User: An aspartate sits one place from the C-terminus of my target, a DUF7683 domain-containing protein from Nocardiaceae. How does this antibody Fv meet it and the surrounding surface?

Target: MNHMWYLEAFDRESALQVRDYAMPGLNTATLKKLLNLGDTVEIGGVKYPLEAGGYDIPPETLPSFAEYIDETFKLDDSQDYQVGFYDE

Starting Fv: VH: QVQLVESGGGSVQPGRSLRLSCEASGFTFIIYSMHWVRQPPGKGLEWVSSINFPGSKIAYADSVKGRFTISRDNARNSLYLQMNSLRLEDTAFYYCAKGRGSRNFLGSGNSYWGQGTLVTVSS VL: QSVLTQPPSASGTPGQRVTISCSGSSSNIGASFVYWYQQLPGTAPKLLIYRDNRRASGVPDRFSGSRSGTSASLAISGLRSEDEADYYCAAWDSSLGIRLVFGTGTKVTVL

This is the structural model for those sequences.
């Protein structure tokens, strides 16, 4: 089961997802701390578990997420980075 | 166990409308993009439309743009396809498919598929 | 109008290796992930390979995928009669609006 958070890379020009990186050691409690999030995410006036959201990663926080990547990772200035939750 | 159950298919004349439904269970609906893919009998797969959670990003194939509307009811775990101004070439099995990501479906694959519902457009 | 081109058929005898090509462009396979789907006769498609070369849950390791440049390939080693199916590649395309494109499909026959 791959119920975990992924670092997602999107090409800034095409908007297509070009890569993702599994972060198997990152749990939702740690994500909450890294991004200074509340206990829930509010979408359209309704509260959801944090796993329902996707979150942009501030550039200054990216190195902290890189620590959880279990493969070679190199920042690419042409890309935007987000975190998202997957169940595969 | 993931289940996607399509309904609402049938036979209609050109120019008429149909509304397809897809009922989802066995996974957390609100963290996944949802998709419609069709397959004319005996032919290949053709993407129709995609929608993210919560429904703020939507894409359509050129062949259906302006005629079909995708929507989702996140409280009822349901996906819909409103099909207006139907044409002979819209005849196909229509599959509901679960994407891999919730917020941005770009680059996402379809991890689970329903069994499809047949739409026949004929005069 | 974008489409991914596959050979219409491929065949082999049990135990052989069969490969299926998938030809695209810089706006799809050259820019993003490739996915592969297996469709057994009379059934819905099933995800086989995601992110170019990752096997979906329950997929035997005799299935493998690769992507290079604007092309992708699916390989089936140790071909078995249950592999007789249609196979489709897919990729997102960024040319003039965002769209998902499927390959033309390949019917694999086990002789």
């Amino acid at each position: 089961m791959n119920h975990m958070w992924y670092l997602e890379a999107f090409d800034r020009e095409s908007a297509l997802q070009v890569r993702d990186y599994a972060m198997p050691g990152l749990n939702t409690a740690t994500l909450k701390k890294l991004l200074n999030l509340g206990d829930t995410v509010e979408i359209g006036g309704v509260k959801y578990p944090l796993e329902a959201g996707g979150y942009d990663i501030p550039p200054e926080t990216l190195p902290s997420f890189a620590e959880y990547i279990d493969e070679t990772f190199k920042l690419d200035d042409s890309q935007d980075y987000q975190v998202g939750f997957y169940d595969e | 166990q993931v289940q996607l159950v399509e309904s609402g298919g049938g036979s209609v004349q050109p120019g008429r409308s149909l509304r397809l439904s897809c009922e989802a269970s066995g996974f957390t609906f609100i963290i996944y993009s949802m998709h419609w893919v069709r397959q004319p009998p005996g032919k290949g797969l053709e993407w129709v439309s995609s929608i993210n959670f919560p429904g703020s990003k939507i894409a359509y194939a050129d062949s259906v743009k302006g005629r079909f509307t995708i929507s989702r009811d996140n409280a009822r775990n349901s996906l819909y396809l409103q099909m207006n101004s139907l044409r002979l070439e819209d005849t196909a099995f229509y599959y509901c498919a679960k994407g891999r990501g919730s917020r941005n479906f770009l680059g996402s694959g379809n991890s689970y598929w329903g069994q499809g519902t047949l739409v026949t457009v004929s005069s | 109008q974008s489409v991914l081109t596959q050979p219409p058929s491929a065949s082999g005898t049990p135990g052989q290796r069969v490969t299926i090509s998938c030809s695209g462009s810089s706006s799809n396979i050259g820019a993003s992930f490739v996915y592969w789907y297996q469709q057994l006769p009379g059934t819905a498609p099933k995800l086989l390979i995601y992110r170019d070369n990752r096997r979906a849950s329950g997929v035997p390791d005799r299935f493998s995928g690769s992507r290079s440049g604007t092309s992708a390939s699916l390989a089936i080693s140790g071909l078995r009669s249950e592999d007789e199916a249609d196979y489709y590649c897919a990729a997102w395309d960024s040319s003039l609006g965002i769209r998902l494109v499927f390959g033309t499909g390949t019917k694999v026959t086990v002789l």

Advisor: That aspartate, D87, hydrogen-bonds with VH Y32. Elsewhere, CDR-H1 and CDR-H2 cover target I43, Y48 and A52, CDR-H3 reaches from A15 to E88, and VL lies along target L16 to D20. Numbering is sequential along each chain. All structures here are predicted, and every outcome is computed from their interfaces rather than measured.

User: What does VH P54->F do?

Advisor: The mutant is inferior by the score. In CDR-H2, the proline rests against target I43. The phenylalanine cannot be placed reliably, so its contacts are unknown and the cause is uncertain. The starting design remains the running best.

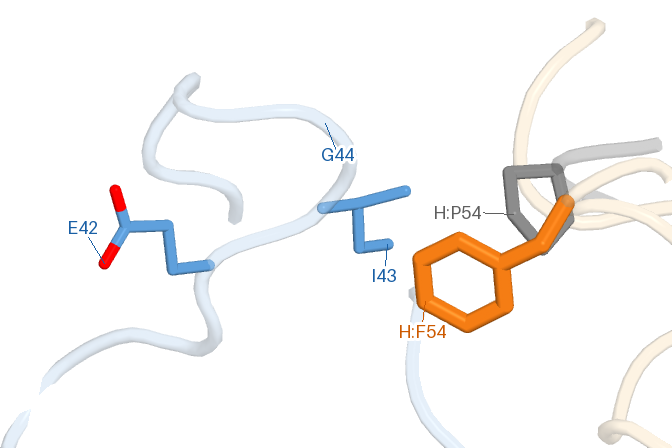
VH P54->F near target E42, I43 and G44, with the old side chain gray, the new one orange and target residues blue. These views use one predicted model apiece and draw its polar contacts as dashes; only those that persist from model to model count as bonds in the text.

User: And VH L106->Q, in CDR-H3?

Advisor: Predicted affinity increases sharply, making this the running best. Leucine only packs against target A15, whereas glutamine hydrogen-bonds to the A15 backbone and leans on L16. An amide probably suits this loop's available backbone groups. VH R100 also trades its salt bridge with target E88 for a backbone hydrogen bond with D87.

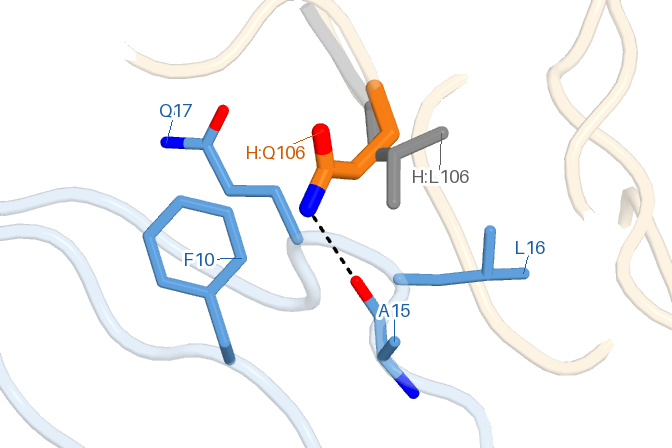
VH L106->Q beside target A15, L16 and Q17.

User: How about VH G101->Y + R103->N?

Advisor: Computed binding goes down steeply, so neither is kept. In CDR-H3, the glycine only grazes target F85 and Y86, while tyrosine hydrogen-bonds to the backbone of G53 and G54. However, asparagine holds no steady contact, giving up the arginine's hydrogen bond to target G54 and salt bridge with D56. Either substitution could be responsible.

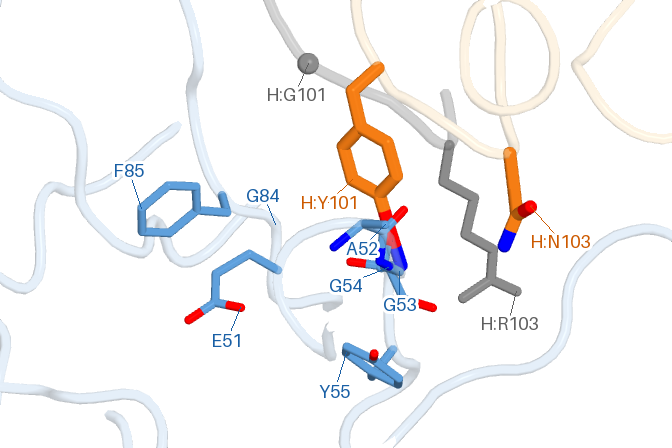
VH G101->Y + R103->N near target G53, G54 and F85.

User: What about VH G101->I alone?

Advisor: It is predicted to destabilize the complex and is dropped. Isoleucine reaches target Q17, but VH K98 loses a salt bridge with D87 and VH Y32 a hydrogen bond to H3. That hydrogen bond also disappears in the tyrosine mutant, suggesting that bulk here displaces neighboring loops.

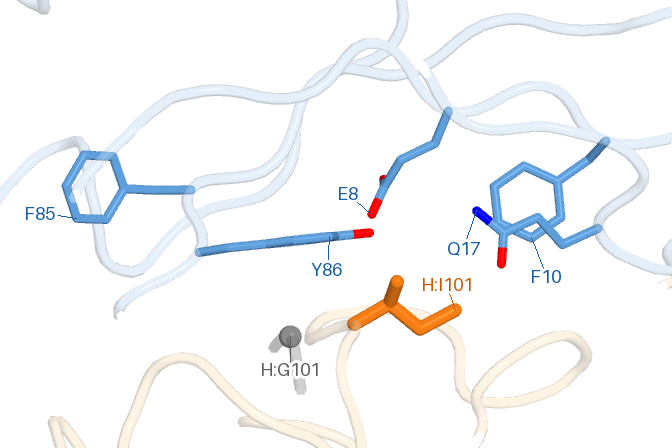
VH G101->I near target Q17, F85 and Y86.

User: What happens with VH Y112->L?

Advisor: This mutant is predicted to bind more tightly and becomes the running best. Neither residue, at the end of CDR-H3, steadily touches the target. The effect may be indirect, through loop shape: VH S102 now packs on target A52, and VH N104 meets E8 and hydrogen-bonds to Y86.

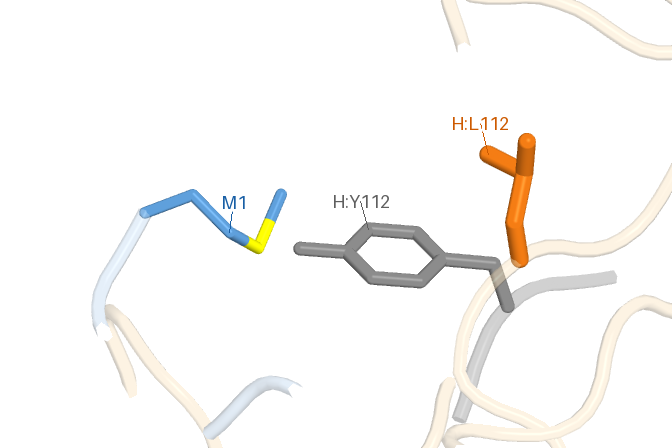
VH Y112->L with target M1.

User: And VL S57->T, in CDR-L2?

Advisor: The score is essentially unchanged, so serine stays. Threonine turns a glancing contact with target E88 into a hydrogen bond to its backbone, but VH S102 slips off A52, which may offset it.

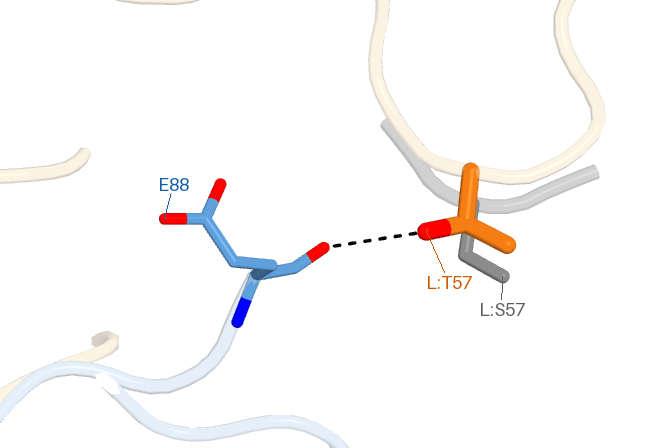
VL S57->T beside target E88.

User: What if VH Q106->L restores the leucine?

Advisor: Predicted affinity decreases greatly, and glutamine is retained. By now it hydrogen-bonds to the backbone of target A15 and Q17. Leucine packs on A15 and L16 and makes a main-chain bond with Q17, but its side chain cannot hydrogen-bond. VH R100 also loses its hold on target D87. Both directions of this swap point to the amide's value.

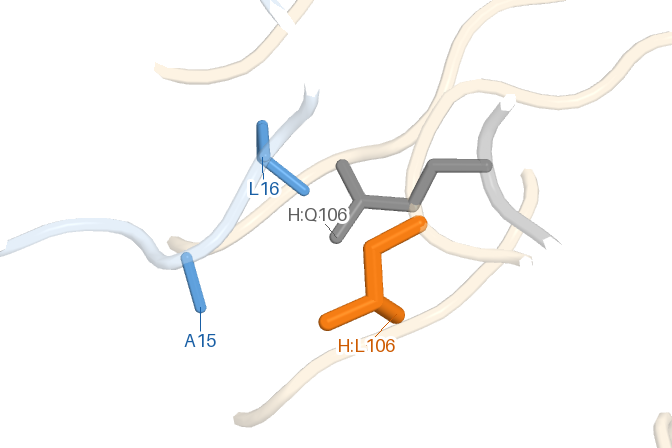
VH Q106->L near target A15 and L16, with the old binder laid onto the new pose.

User: How does VL F33->Y + Y50->L fare?

Advisor: The pair is superior by the score and joins the running best. In CDR-L1, phenylalanine lies against target Q17, R19 and D20. Tyrosine keeps the R19 packing and adds a hydrogen bond to the D20 backbone. At framework position 50, leucine gives up a hydrogen bond to target E88 and hardly reaches it. The new hydroxyl at 33 plausibly helps, but neither substitution is tested alone.

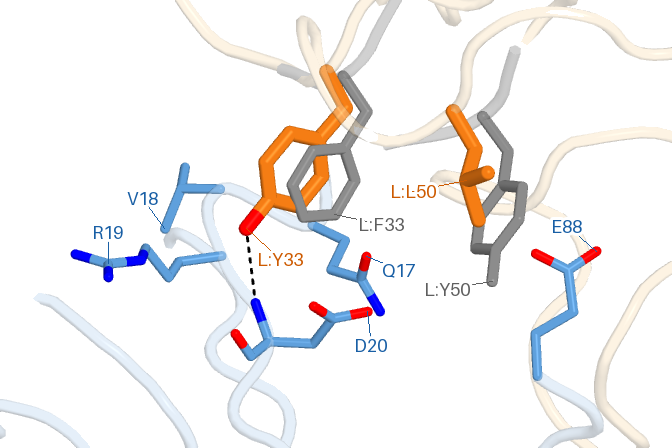
VL F33->Y + Y50->L near target R19, D20 and E88.

User: And VH N104->Q?

Advisor: Computed binding goes down, so asparagine stays. Both CDR-H3 residues pack on target F10, but only asparagine hydrogen-bonds to Q82. VH R100 also loses its bonds to target D87, forming a salt bridge with D20 instead. The extra methylene probably puts the amide out of position.

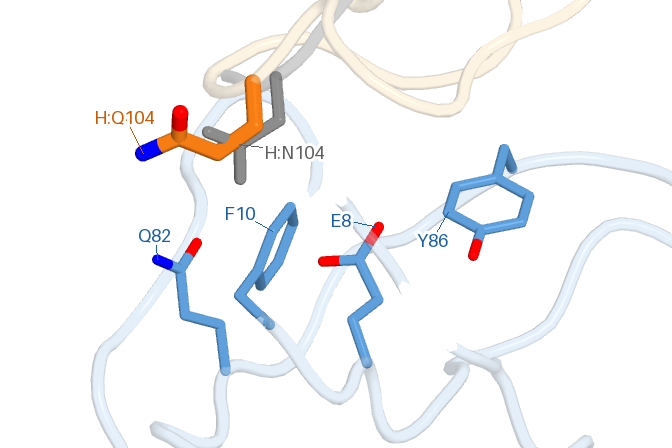
VH N104->Q among target E8, F10, Q82 and Y86.

User: What does VH I31->L do in CDR-H1?

Advisor: It is predicted to stabilize the complex and is carried forward. Isoleucine touches target H3 and A52, while leucine touches E51 and A52. The two are equal in size, so moving the branch outward presumably fits this short helix better.

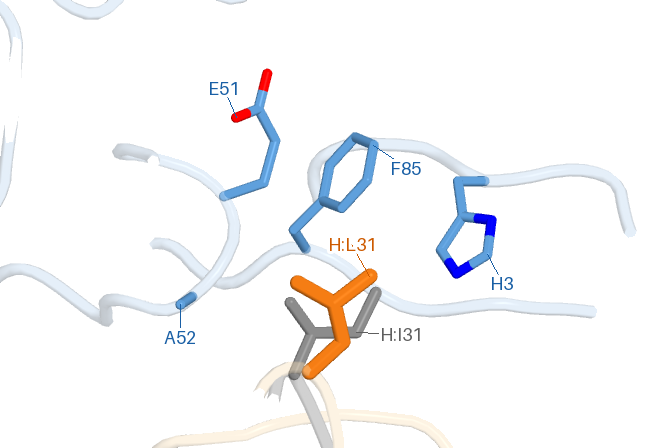
VH I31->L near target H3, E51 and A52.

User: And VL S32->W, in CDR-L1?

Advisor: The mutant is predicted to bind far more weakly and is discarded. Serine sits against target L16, whereas tryptophan spreads across Q17, V18 and R19. Meanwhile VL S94 leaves L16, VH Q106 loses its hydrogen bond to A15, and VH Y32 loses its bond to D87. The large ring seems to push the Fv out of register.

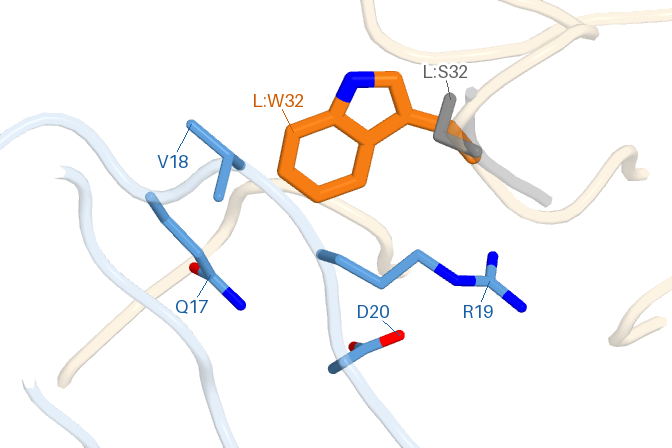
VL S32->W along target Q17 to D20, with the old binder laid onto the new pose.

User: What about VH S108->N?

Advisor: Predicted affinity holds about level, and the running best stands. Serine and asparagine both pack on target Y86 from CDR-H3, with no new bond from the amide.

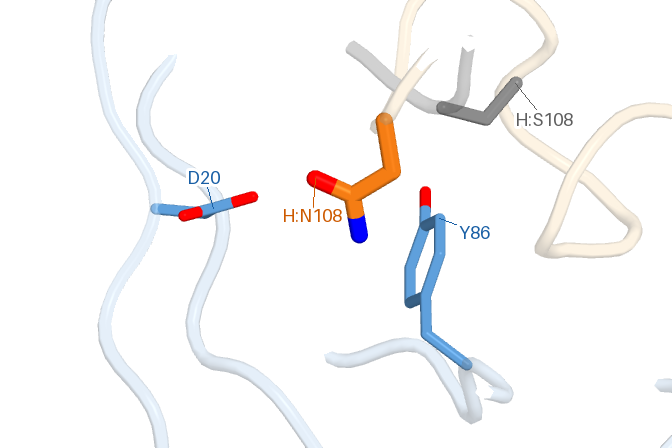
VH S108->N near target D20 and Y86.

User: How does VH K98->I come out?

Advisor: It is inferior by the score, so lysine remains. From the base of CDR-H3, lysine forms a salt bridge with target D87. Isoleucine is shorter and uncharged and makes no lasting contact, so the missing charge pair is the likely cost.

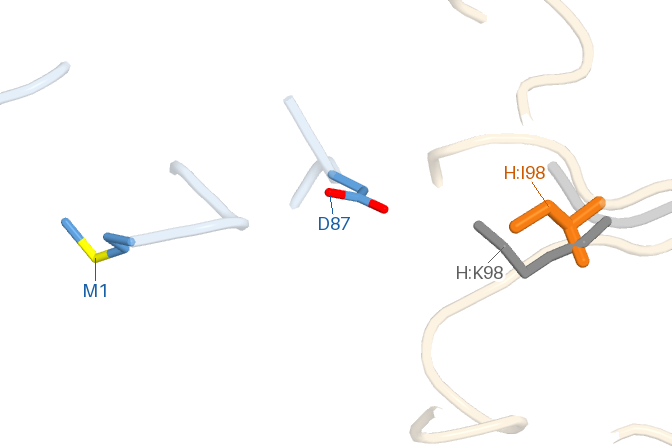
VH K98->I with target M1 and D87.

User: And VH S102->R, also in CDR-H3?

Advisor: Computed binding goes down heavily, and serine is kept. It packs on target A52 and hydrogen-bonds to its backbone. Arginine shifts that bond to G53, while VH L31 loses E51, VH Y32 its bond to H3, and VH K98 its salt bridge with D87. The long side chain apparently unsettles its neighbors.

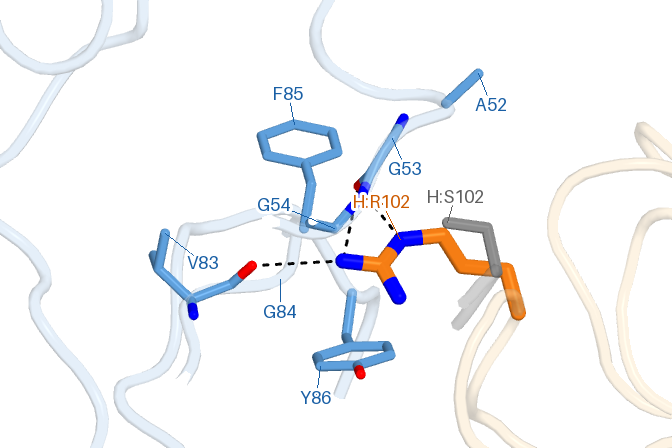
VH S102->R near target A52, G53 and G54.

User: What comes of VH I30->F + VL Y33->R?

Advisor: Computed binding barely moves, so neither is adopted. In CDR-H1, phenylalanine extends isoleucine's contact with target Y48 to P49 and A52. Arginine keeps tyrosine's hydrogen bond to the target D20 backbone and forms a salt bridge with D20, but brings positive charge close to R19. Gains and repulsion may cancel, though the separate effects are unknown.

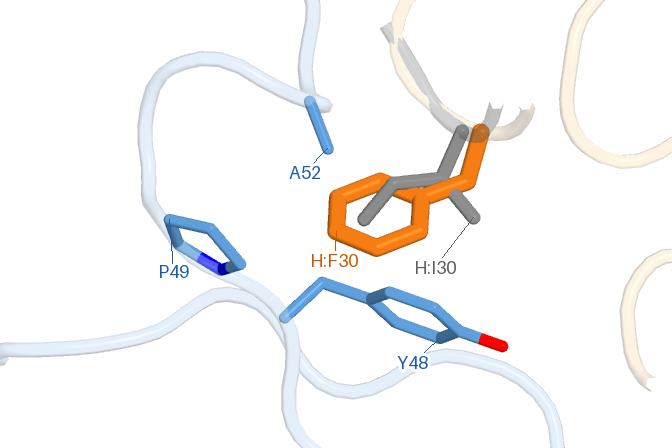
VH I30->F beside target Y48, P49 and A52.

User: Which design is best overall?

Advisor: The one carrying VH I31->L + L106->Q + Y112->L and VL F33->Y + Y50->L. It is far superior to the start by the score, and its interface is predicted with confidence.

Final Fv: VH: QVQLVESGGGSVQPGRSLRLSCEASGFTFILYSMHWVRQPPGKGLEWVSSINFPGSKIAYADSVKGRFTISRDNARNSLYLQMNSLRLEDTAFYYCAKGRGSRNFQGSGNSLWGQGTLVTVSS VL: QSVLTQPPSASGTPGQRVTISCSGSSSNIGASYVYWYQQLPGTAPKLLILRDNRRASGVPDRFSGSRSGTSASLAISGLRSEDEADYYCAAWDSSLGIRLVFGTGTKVTVL

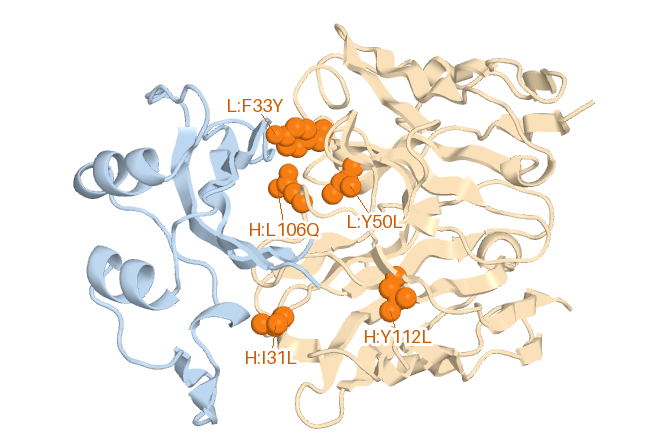
The final complex, with the target pale blue, the binder pale orange and side chains that differ from the start as orange spheres.

User: So what does this target want from a binder?

Advisor: The predictions favor a polar grip on target D87, from positively charged VH K98 and R100 and the hydroxyl of VH Y32. They favor glutamine at VH 106 for the backbone of target A15 and Q17, and the shorter asparagine at VH 104 for E8 and Q82.

Nonpolar VH I30, L31, F53 and P54 cover the target patch around I43, Y48 and A52. Target D20 pairs with VL R51 and Y33, the latter favored in combination with VL L50. Leucine at VH 112 appears to help indirectly.

The predictions argue against bulk at VH 101, VH 102 and VL 32, phenylalanine at VH 54, and hydrophobic replacements for VH K98 or Q106. A new local contact tends not to pay when it loosens the hold on target D87 or the A15 loop.